# Design review: a minibinder for an Algimonas DUF952 protein

The target was a DUF952 domain-containing protein from Algimonas.

Target sequence: MPIDPTPTPSEPAFIYKIFSPADWATFQCDGLTHGSVLDQTDGFIHFSTIGQLQGTLDRHYATAAQIVLAEIDRTALNGSELCWESSRGGALFPHLYGSLPRSALRRHWILRPGSDGRYDVSAIG

Starting binder sequence: QDEEEDEEEEKLLKKVLRLYEIIAELLLESGDSNSSLLREAIGPYRMLKKAFREVVERRRRRRRRRQ

In silico complex, binder last:
């Protein structure tokens, strides 16, 4: 009987990375990224699911003047490096212990906050 | 290095990294995201991020020792 706690194919097909403009430019030029300064300090690249995006933007990007939101094909990543780990409130967040290749990028959006200072990602999902 | 020097270094690096972000924002808005300027700046930007990460970690280690 397989009692395997590791992530399974039932995980979402798409996960999301929020880039600063300079980190986005670096990613496009290099063809891969090891993540932001925060990601590298933590030792893994932070992602969000579609349902986690608004909360992540509200909590951590309230003062950012512009971001690039990248939709990533999870199945294009090395599954042994992608871990679903609990954070605040017990929800599981995707963490990549490795580099993110540009070949995993599906779509992106260049976003600015609305007049209320919040990013609106309701149309993404 | 002493704590005051590390604090000032972190502040300076943060400002320089912010300038890179402003330039990248402008180039992204203009549709010039693959400009030769950005390509030439990638190496220095990467080095600045590494230096910033290193000074932050040095300050964290110094704080832990005092506790």
């Amino acid at each position: 009987m397989p009692i395997d706690p590791t992530p399974t194919p039932s995980e979402p097909a798409f996960i999301y990375k929020i880039f600063s403009p300079a980190d986005w430019a670096t990613f496009q030029c290099d063809g891969l990224t090891h993540g932001s300064v925060l990601d590298q300090t933590d030792g893994f690249i932070h992602f969000s699911t579609i349902g986690q995006l608004q909360g992540t933007l509200d909590r951590h990007y309230a003062t950012a003047a512009q971001i690039v939101l990248a939709e990533i094909d999870r199945t294009a990543l090395n599954g042994s490096e992608l871990c679903w780990e609990s954070s605040r409130g017990g929800a599981l967040f995707p963490h990549l212990y490795g580099s993110l290749p540009r070949s995993a990028l599906r779509r992106h959006w260049i976003l600015r906050p609305g007049s209320d200072g919040r990013y609106d990602v309701s149309a993404i999902g | 290095q002493d704590e005051e020097e590390d604090e000032e270094e972190e502040k300076l690096l943060k400002k320089v990294l912010r300038l890179y972000e402003i330039i990248a924002e402008l180039l992204l808005e203009s549709g010039d995201s693959n400009s030769s300027l950005l390509r030439e700046a990638i190496g220095p930007y990467r080095m600045l991020k590494k230096a910033f990460r290193e000074v932050v970690e040095r300050r964290r280690r110094r704080r832990r020792r005092r506790q």

All structures and outcomes here came from a predictive model rather than from measurement, and real binding may differ.

## Helix 1 beside the target's Pro21 and Ala22

The first step, Tyr20His in the binder's helix 1, was disfavored by the calculation. The tyrosine had only grazed the target's Ala22, yet with histidine the model could not place the binder reliably. So faint a contact did not explain the result, and the starting design remained the running best.

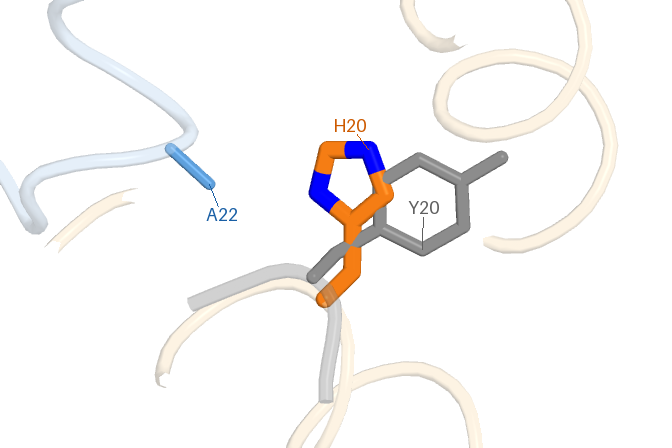
Tyr20His near the target's Ala22, with the old side chain in gray, the new one in orange and target residues in blue. Each close-up shows one of several predicted models, with close polar atoms joined by dashes; a bond that most other predictions lack is treated as absent in the text.

Glu25Ile, further along helix 1, left predicted affinity about the same and was not kept. Isoleucine preserved the contact with the target's Pro21 and also reached its Gln66, while the binder's Leu28 lost hold of the target's Ile110. The gain and the loss may have cancelled.

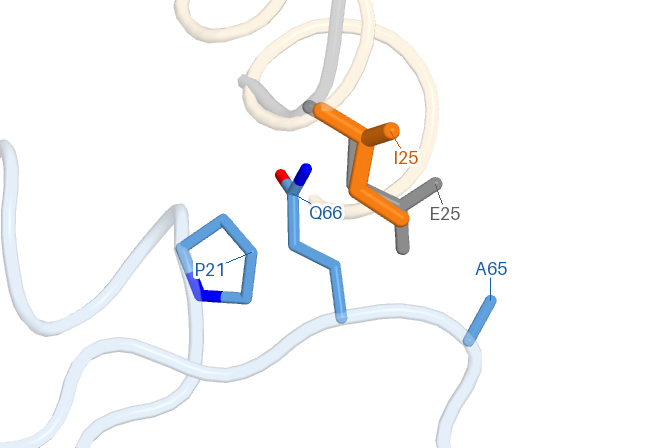
Glu25Ile with the target's Pro21, Ala65 and Gln66.

## Both helices, from the target's Ser20 to its Ala65

Ile42Val and Lys49Met, made together in helix 2, greatly increased predicted affinity and gave a new running best. The binder shifted on the target. Ile42 had rested against the target's Thr26 and Cys29, whereas the smaller valine met its Ala25. Lys49 had formed a salt bridge with the target's Asp23 and touched its Val37, whereas methionine lay against its Ser36.

In helix 1, Lys14 and Leu17 now reached the target's Val37, and Lys14 also its Thr41, although Glu21 lost its hydrogen bonds to the target's Ser20 and Ala22 backbone. The new seating may have mattered more than any one contact, and neither substitution could be credited alone.

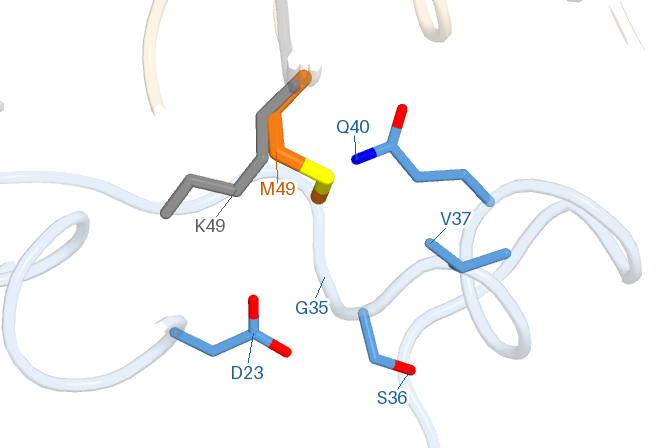
Lys49Met among the target's Asp23, Ser36 and Val37, with the old binder laid onto the new pose.

The next step combined Glu21Leu in helix 1 with Val42Ile and Phe52Met in helix 2, and it ranked far worse. Glu21 had sat near the like charge of the target's Asp23, Val42 against its Ala25, and Phe52 against its Val37 and Gln40. No dependable complex emerged, so any relief of charge repulsion was apparently outweighed.

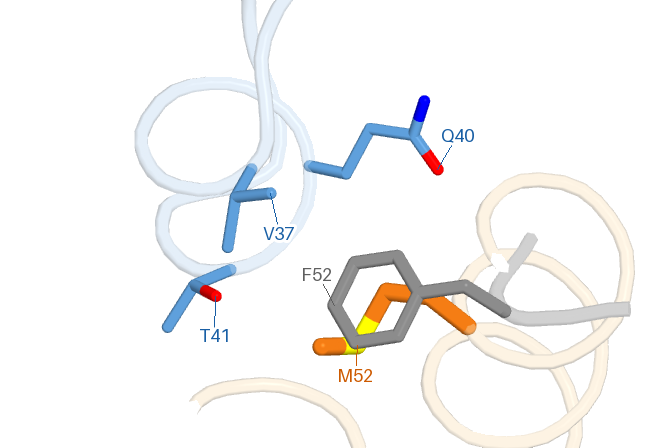
Phe52Met beside the target's Val37, Gln40 and Thr41.

Leu17Ile and Met49Leu, one in each helix, were computed to be strongly unfavorable. Isoleucine still met the target's Val37, but Leu49 gave up methionine's contact with the target's Ser36 and only brushed its Asp23, Val37 and Gln40. Contacts elsewhere came and went, with the binder's Lys14 leaving the target's Thr41. Branched leucine may have fitted less well than flexible methionine, though its effect was not isolated.

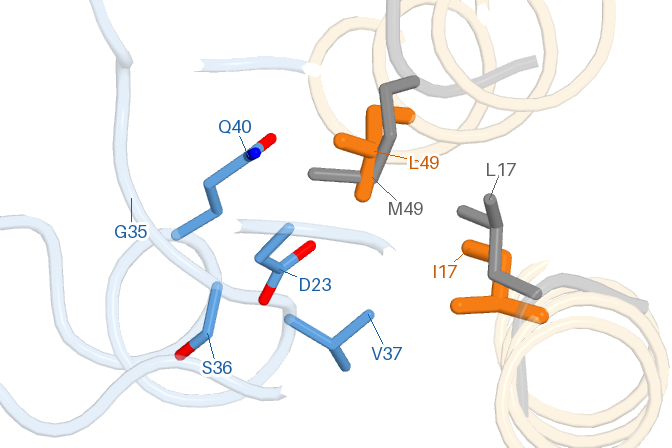
Met49Leu and Leu17Ile with the target's Asp23, Ser36, Val37 and Gln40.

Ala24Val in helix 1 was favored by the calculation and joined the running best. Alanine had made no consistent contact, whereas valine settled against the target's Pro21 and Ala22. The binder's Glu21 also regained its hydrogen bond to the target's Ser20, although the binder's Lys14, Tyr20 and Leu28 each lost some packing. The larger nonpolar side chain probably filled a gap over this small hydrophobic patch.

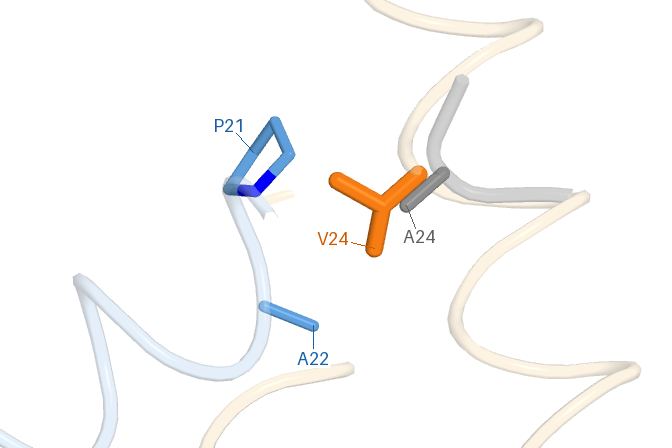
Ala24Val next to the target's Pro21 and Ala22.

With Lys14Val and Glu25Lys in helix 1 and Arg60Met in helix 2, predicted affinity decreased. Val14 kept contact with the target's Val37. Lys25 leaned on the target's Ala65 and hydrogen-bonded to its Thr63 backbone, where glutamate had only skimmed that loop. Methionine, however, could not replace Arg60's hydrogen bond to the backbone of the target's Gln40, and the binder's Arg53 also left that residue. Those losses may have outweighed the gains.

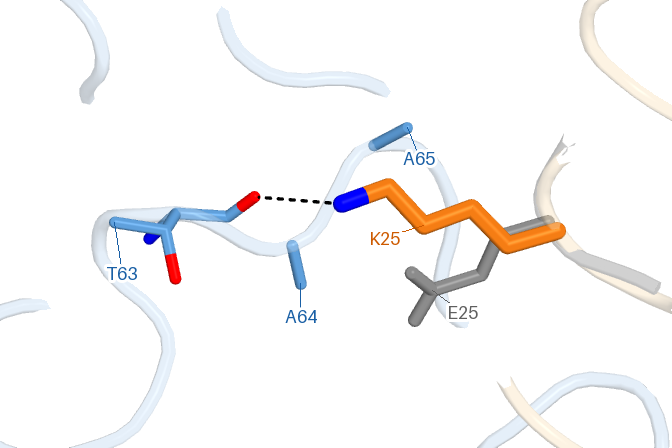
Glu25Lys by the target's Thr63, Ala64 and Ala65.

## Helix 2 against the target's Asp30, Val37 and Gln40

Phe52Leu made the design much less likely to bind, by the model. The phenyl ring had covered the target's Val37 and Gln40, and with leucine the binder's placement became uncertain. Because this substitution came alone, it suggested that hydrophobicity was not enough here and that the ring's size or flat shape mattered.

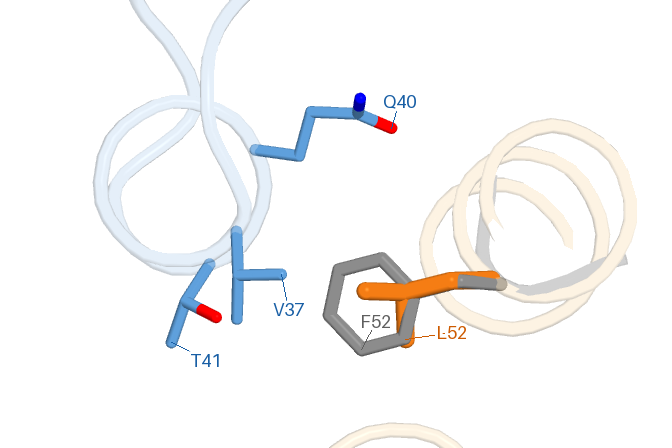
Phe52Leu laid onto the earlier design's pose, with the target's Val37, Gln40 and Thr41.

Arg46Tyr paired with Phe52Gly was strongly disfavored by the calculation. Arg46 had lain along the target's Thr26 and Cys29 and formed a salt bridge with its Asp30. Tyrosine removed that charge, and glycine left no side chain to cover the target's Val37 while probably weakening the helix. The model found no trustworthy arrangement, and either substitution could have been responsible.

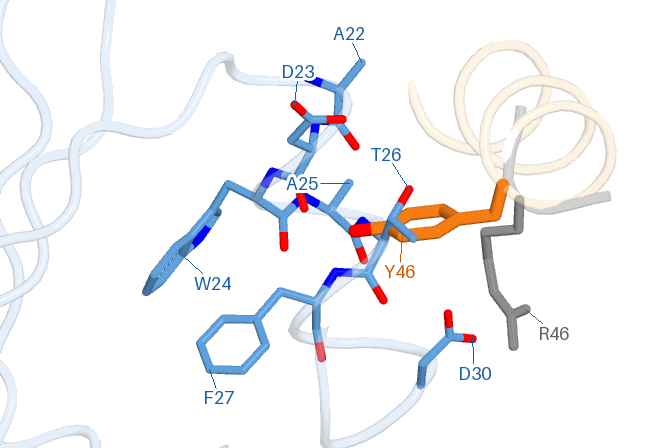
Arg46Tyr laid onto the earlier design's pose, near the target's Asp23, Thr26 and Asp30.

A step carrying Val42Leu, Arg46Lys and Met49Leu ranked worse. Leu42 still touched the target's Ala25, and Lys46 kept the packing on the target's Thr26 and the salt bridge to its Asp30 but no longer reached its Cys29. Leu49 again lacked the contact with the target's Ser36. Conserving charge and hydrophobicity thus seemed insufficient when the side chains changed shape.

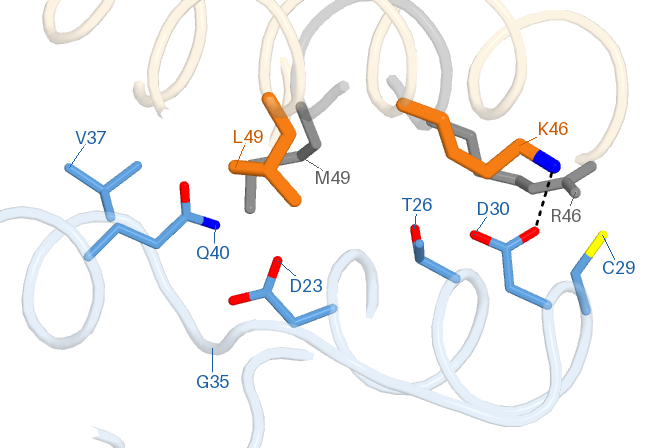
Arg46Lys and Met49Leu with the target's Asp23, Thr26, Cys29, Asp30 and Val37.

Leu28Asp in helix 1, with Val42Ala and Phe52Trp in helix 2, sharply decreased predicted affinity. Asp28 traded nonpolar contact with the target's Pro21 for a hydrogen bond to its Gln66. Ala42 touched the target's Ala25, Thr26 and Cys29, while the binder's Arg46 moved off the latter two. Tryptophan kept phenylalanine's partners. The cost may have come from partly burying an aspartate or from the bulkier ring, but the contacts did not settle this.

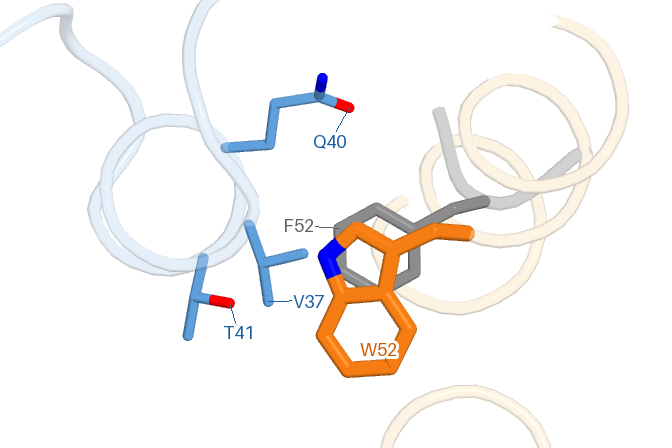
Phe52Trp against the target's Val37, Gln40 and Thr41.

Together, Arg46Tyr and Phe52Trp were computed to be highly unfavorable. The complex could not be modelled with confidence, so the new contacts were unknown. Tyrosine could not have kept the salt bridge to the target's Asp30, and tryptophan may have crowded the site at its Val37, but neither was tested alone.

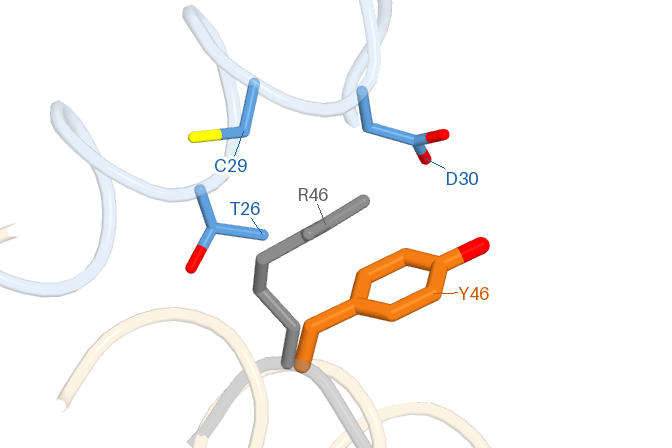
Arg46Tyr beside the target's Thr26, Cys29 and Asp30.

Arg46Glu, Val56Ile and Arg60Lys, all in helix 2, left the design less likely to bind, by the model. Glu46 still touched the target's Thr26 but set a negative charge beside its Asp30, presumably turning attraction into repulsion. Position 56 made only glancing contact with either side chain. Lys60 lacked arginine's hydrogen bond to the backbone of the target's Gln40, and the binder's Arg53 again slipped off that residue.

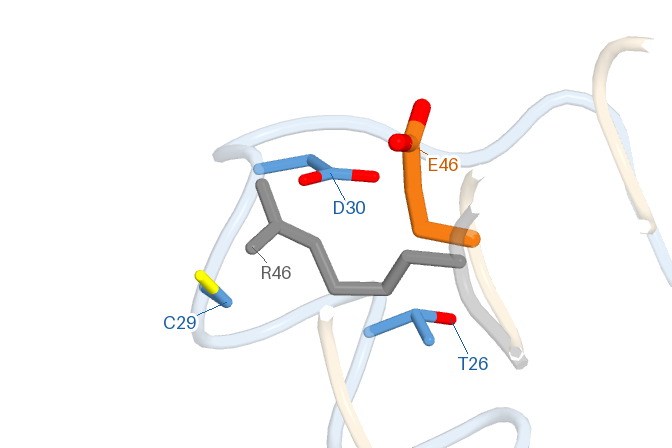
Arg46Glu with the target's Thr26, Cys29 and Asp30.

## Helix 2 over the target's Ala22 and Asp23

The combination of Tyr45Asp and Phe52Met ranked far worse than the running best. Tyr45 had covered the target's Ala22 and Asp23 and hydrogen-bonded to the latter. The variant had no reliable binding geometry. Aspartate would have brought like charges together, but the simultaneous loss of the Phe52 ring obscured its share of the effect.

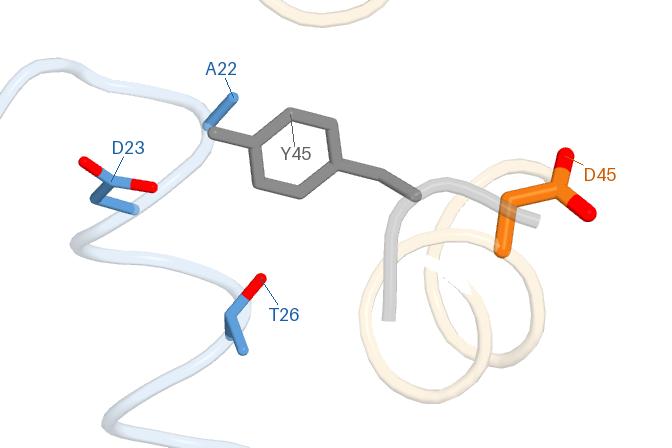
Tyr45Asp laid onto the earlier design's pose, with the target's Ala22, Asp23 and Thr26.

Tyr45Arg on its own was disfavored by the calculation. Arginine kept the packing against the target's Ala22 and Asp23, formed a salt bridge with that aspartate and hydrogen-bonded to the target's Thr26. Neighboring binder residues gained contacts too, so the contacts did not explain the outcome. One possibility was that immobilizing and desolvating a flexible, charged side chain cost more than it returned.

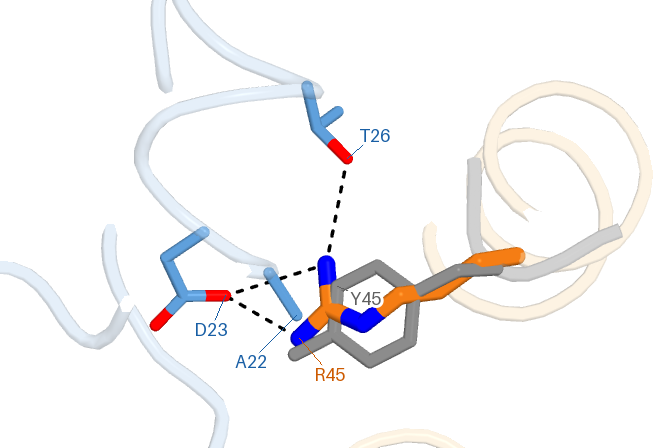
Tyr45Arg near the target's Ala22, Asp23 and Thr26.

After Tyr45Leu, predicted affinity decreased steeply. Leucine had neither tyrosine's reach nor a group able to hydrogen-bond to the target's Asp23, and the model was unsure where the binder sat. Taken together, the variants suggested that this position suited a rigid ring with a polar tip, and Tyr45 stayed.

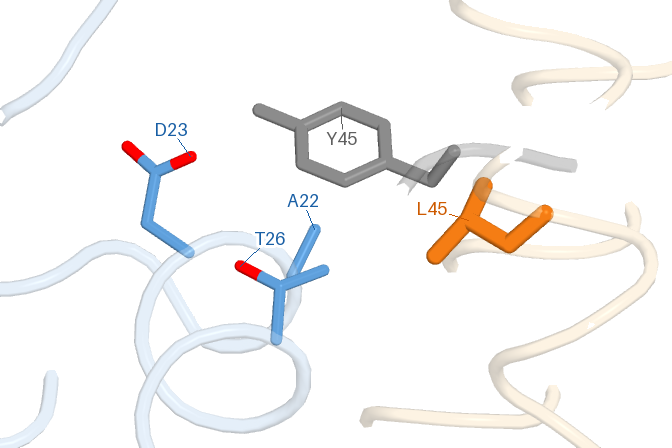
Tyr45Leu laid onto the earlier design's pose, beside the target's Ala22, Asp23 and Thr26.

## The target's loops at His34 and Ala65

Leu28Val in helix 1, with Leu37Ala and Arg53Tyr in helix 2, ranked better and became the running best. Leu28 had pressed on the target's Pro21, whereas valine only grazed its Pro21, Gln66 and Arg112. Position 37 had no lasting target contact before or after. Tyr53 lay against the target's His34 and Gln40, as arginine had, and the binder's Lys14 regained the target's Thr41. An aromatic ring may have suited that histidine better, but no single substitution could be credited.

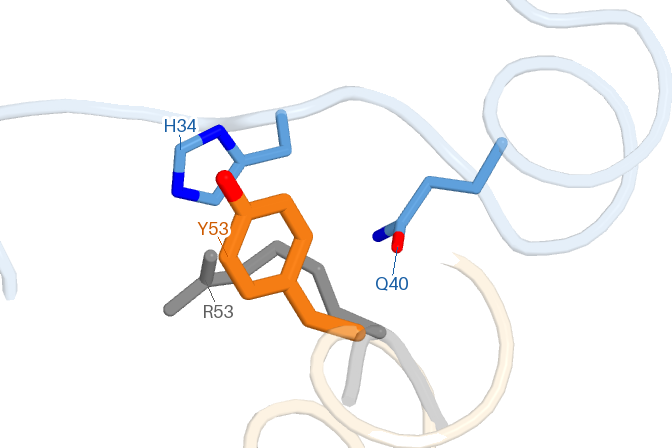
Arg53Tyr with the target's His34 and Gln40.

Glu29Leu in helix 1 was computed to be roughly neutral and was not carried forward. Leucine kept glutamate's contact with the target's Ala65 and added one with its Arg112. Extra packing against a long, probably mobile side chain seemed to be worth little.

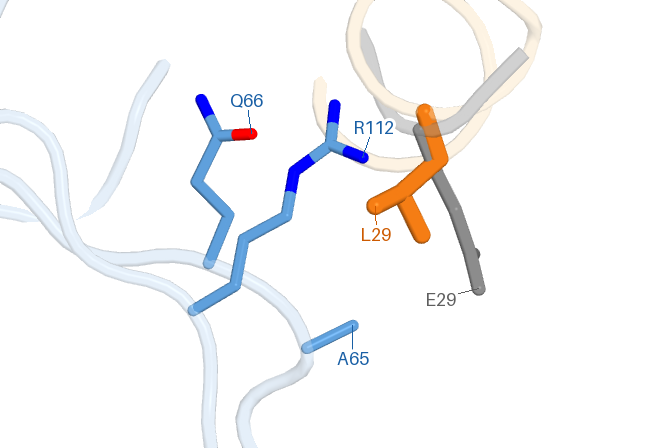
Glu29Leu by the target's Ala65, Gln66 and Arg112.

## The whole interface

The best design overall carried Ala24Val, Leu28Val, Leu37Ala, Ile42Val, Lys49Met and Arg53Tyr. It ranked far better than the start, and its interface was predicted with confidence.

Final binder sequence: QDEEEDEEEEKLLKKVLRLYEIIVELLVESGDSNSSALREAVGPYRMLMKAFYEVVERRRRRRRRRQ

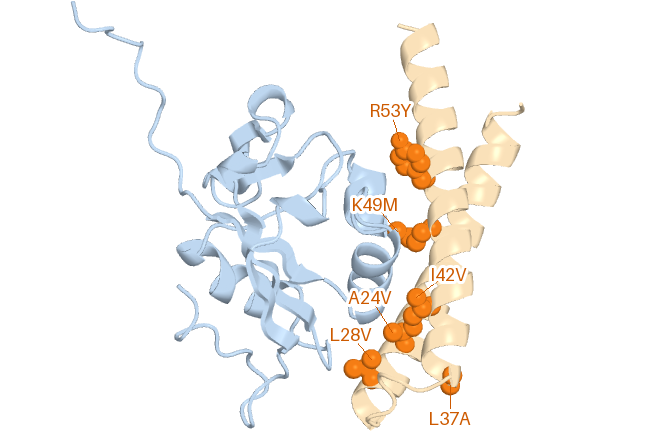
The whole final complex, with the target in pale blue, the binder in pale orange and the side chains that differ from the start as orange spheres.

The predictions favored a binder whose helix 2 set Tyr45 over the target's Ala22 and Asp23, and Phe52 over its Val37 and Gln40. Single substitutions supported both rings. Combined steps pointed, less directly, to a long cationic Arg46 at the target's Asp30, to Arg60 hydrogen-bonding to its Gln40 backbone, and to Tyr53 beside its His34. Small, nonpolar Val42 and uncharged Met49 together brought the largest predicted gain, although Met49 was not among the final design's steady contacts.

On helix 1, the calculation favored a compact hydrophobic side chain, Val24, against the target's Pro21 and Ala22. The binder's Lys14 and Leu17 flanked the target's Val37, and its Glu21 hydrogen-bonded to the target's Ser20. Added contacts around the target's Ala65 and Gln66 came with no predicted benefit.

The model disfavored every replacement tried for the binder's Tyr20, Tyr45 and Phe52. Steps that placed acidic residues at binder positions 28, 45 or 46, put leucine at 49, or removed Arg46 or Arg60 also ranked worse, though each included other substitutions. Overall, the predictions appeared to favor side chains whose shape fitted this surface over those that simply added salt bridges or hydrogen bonds.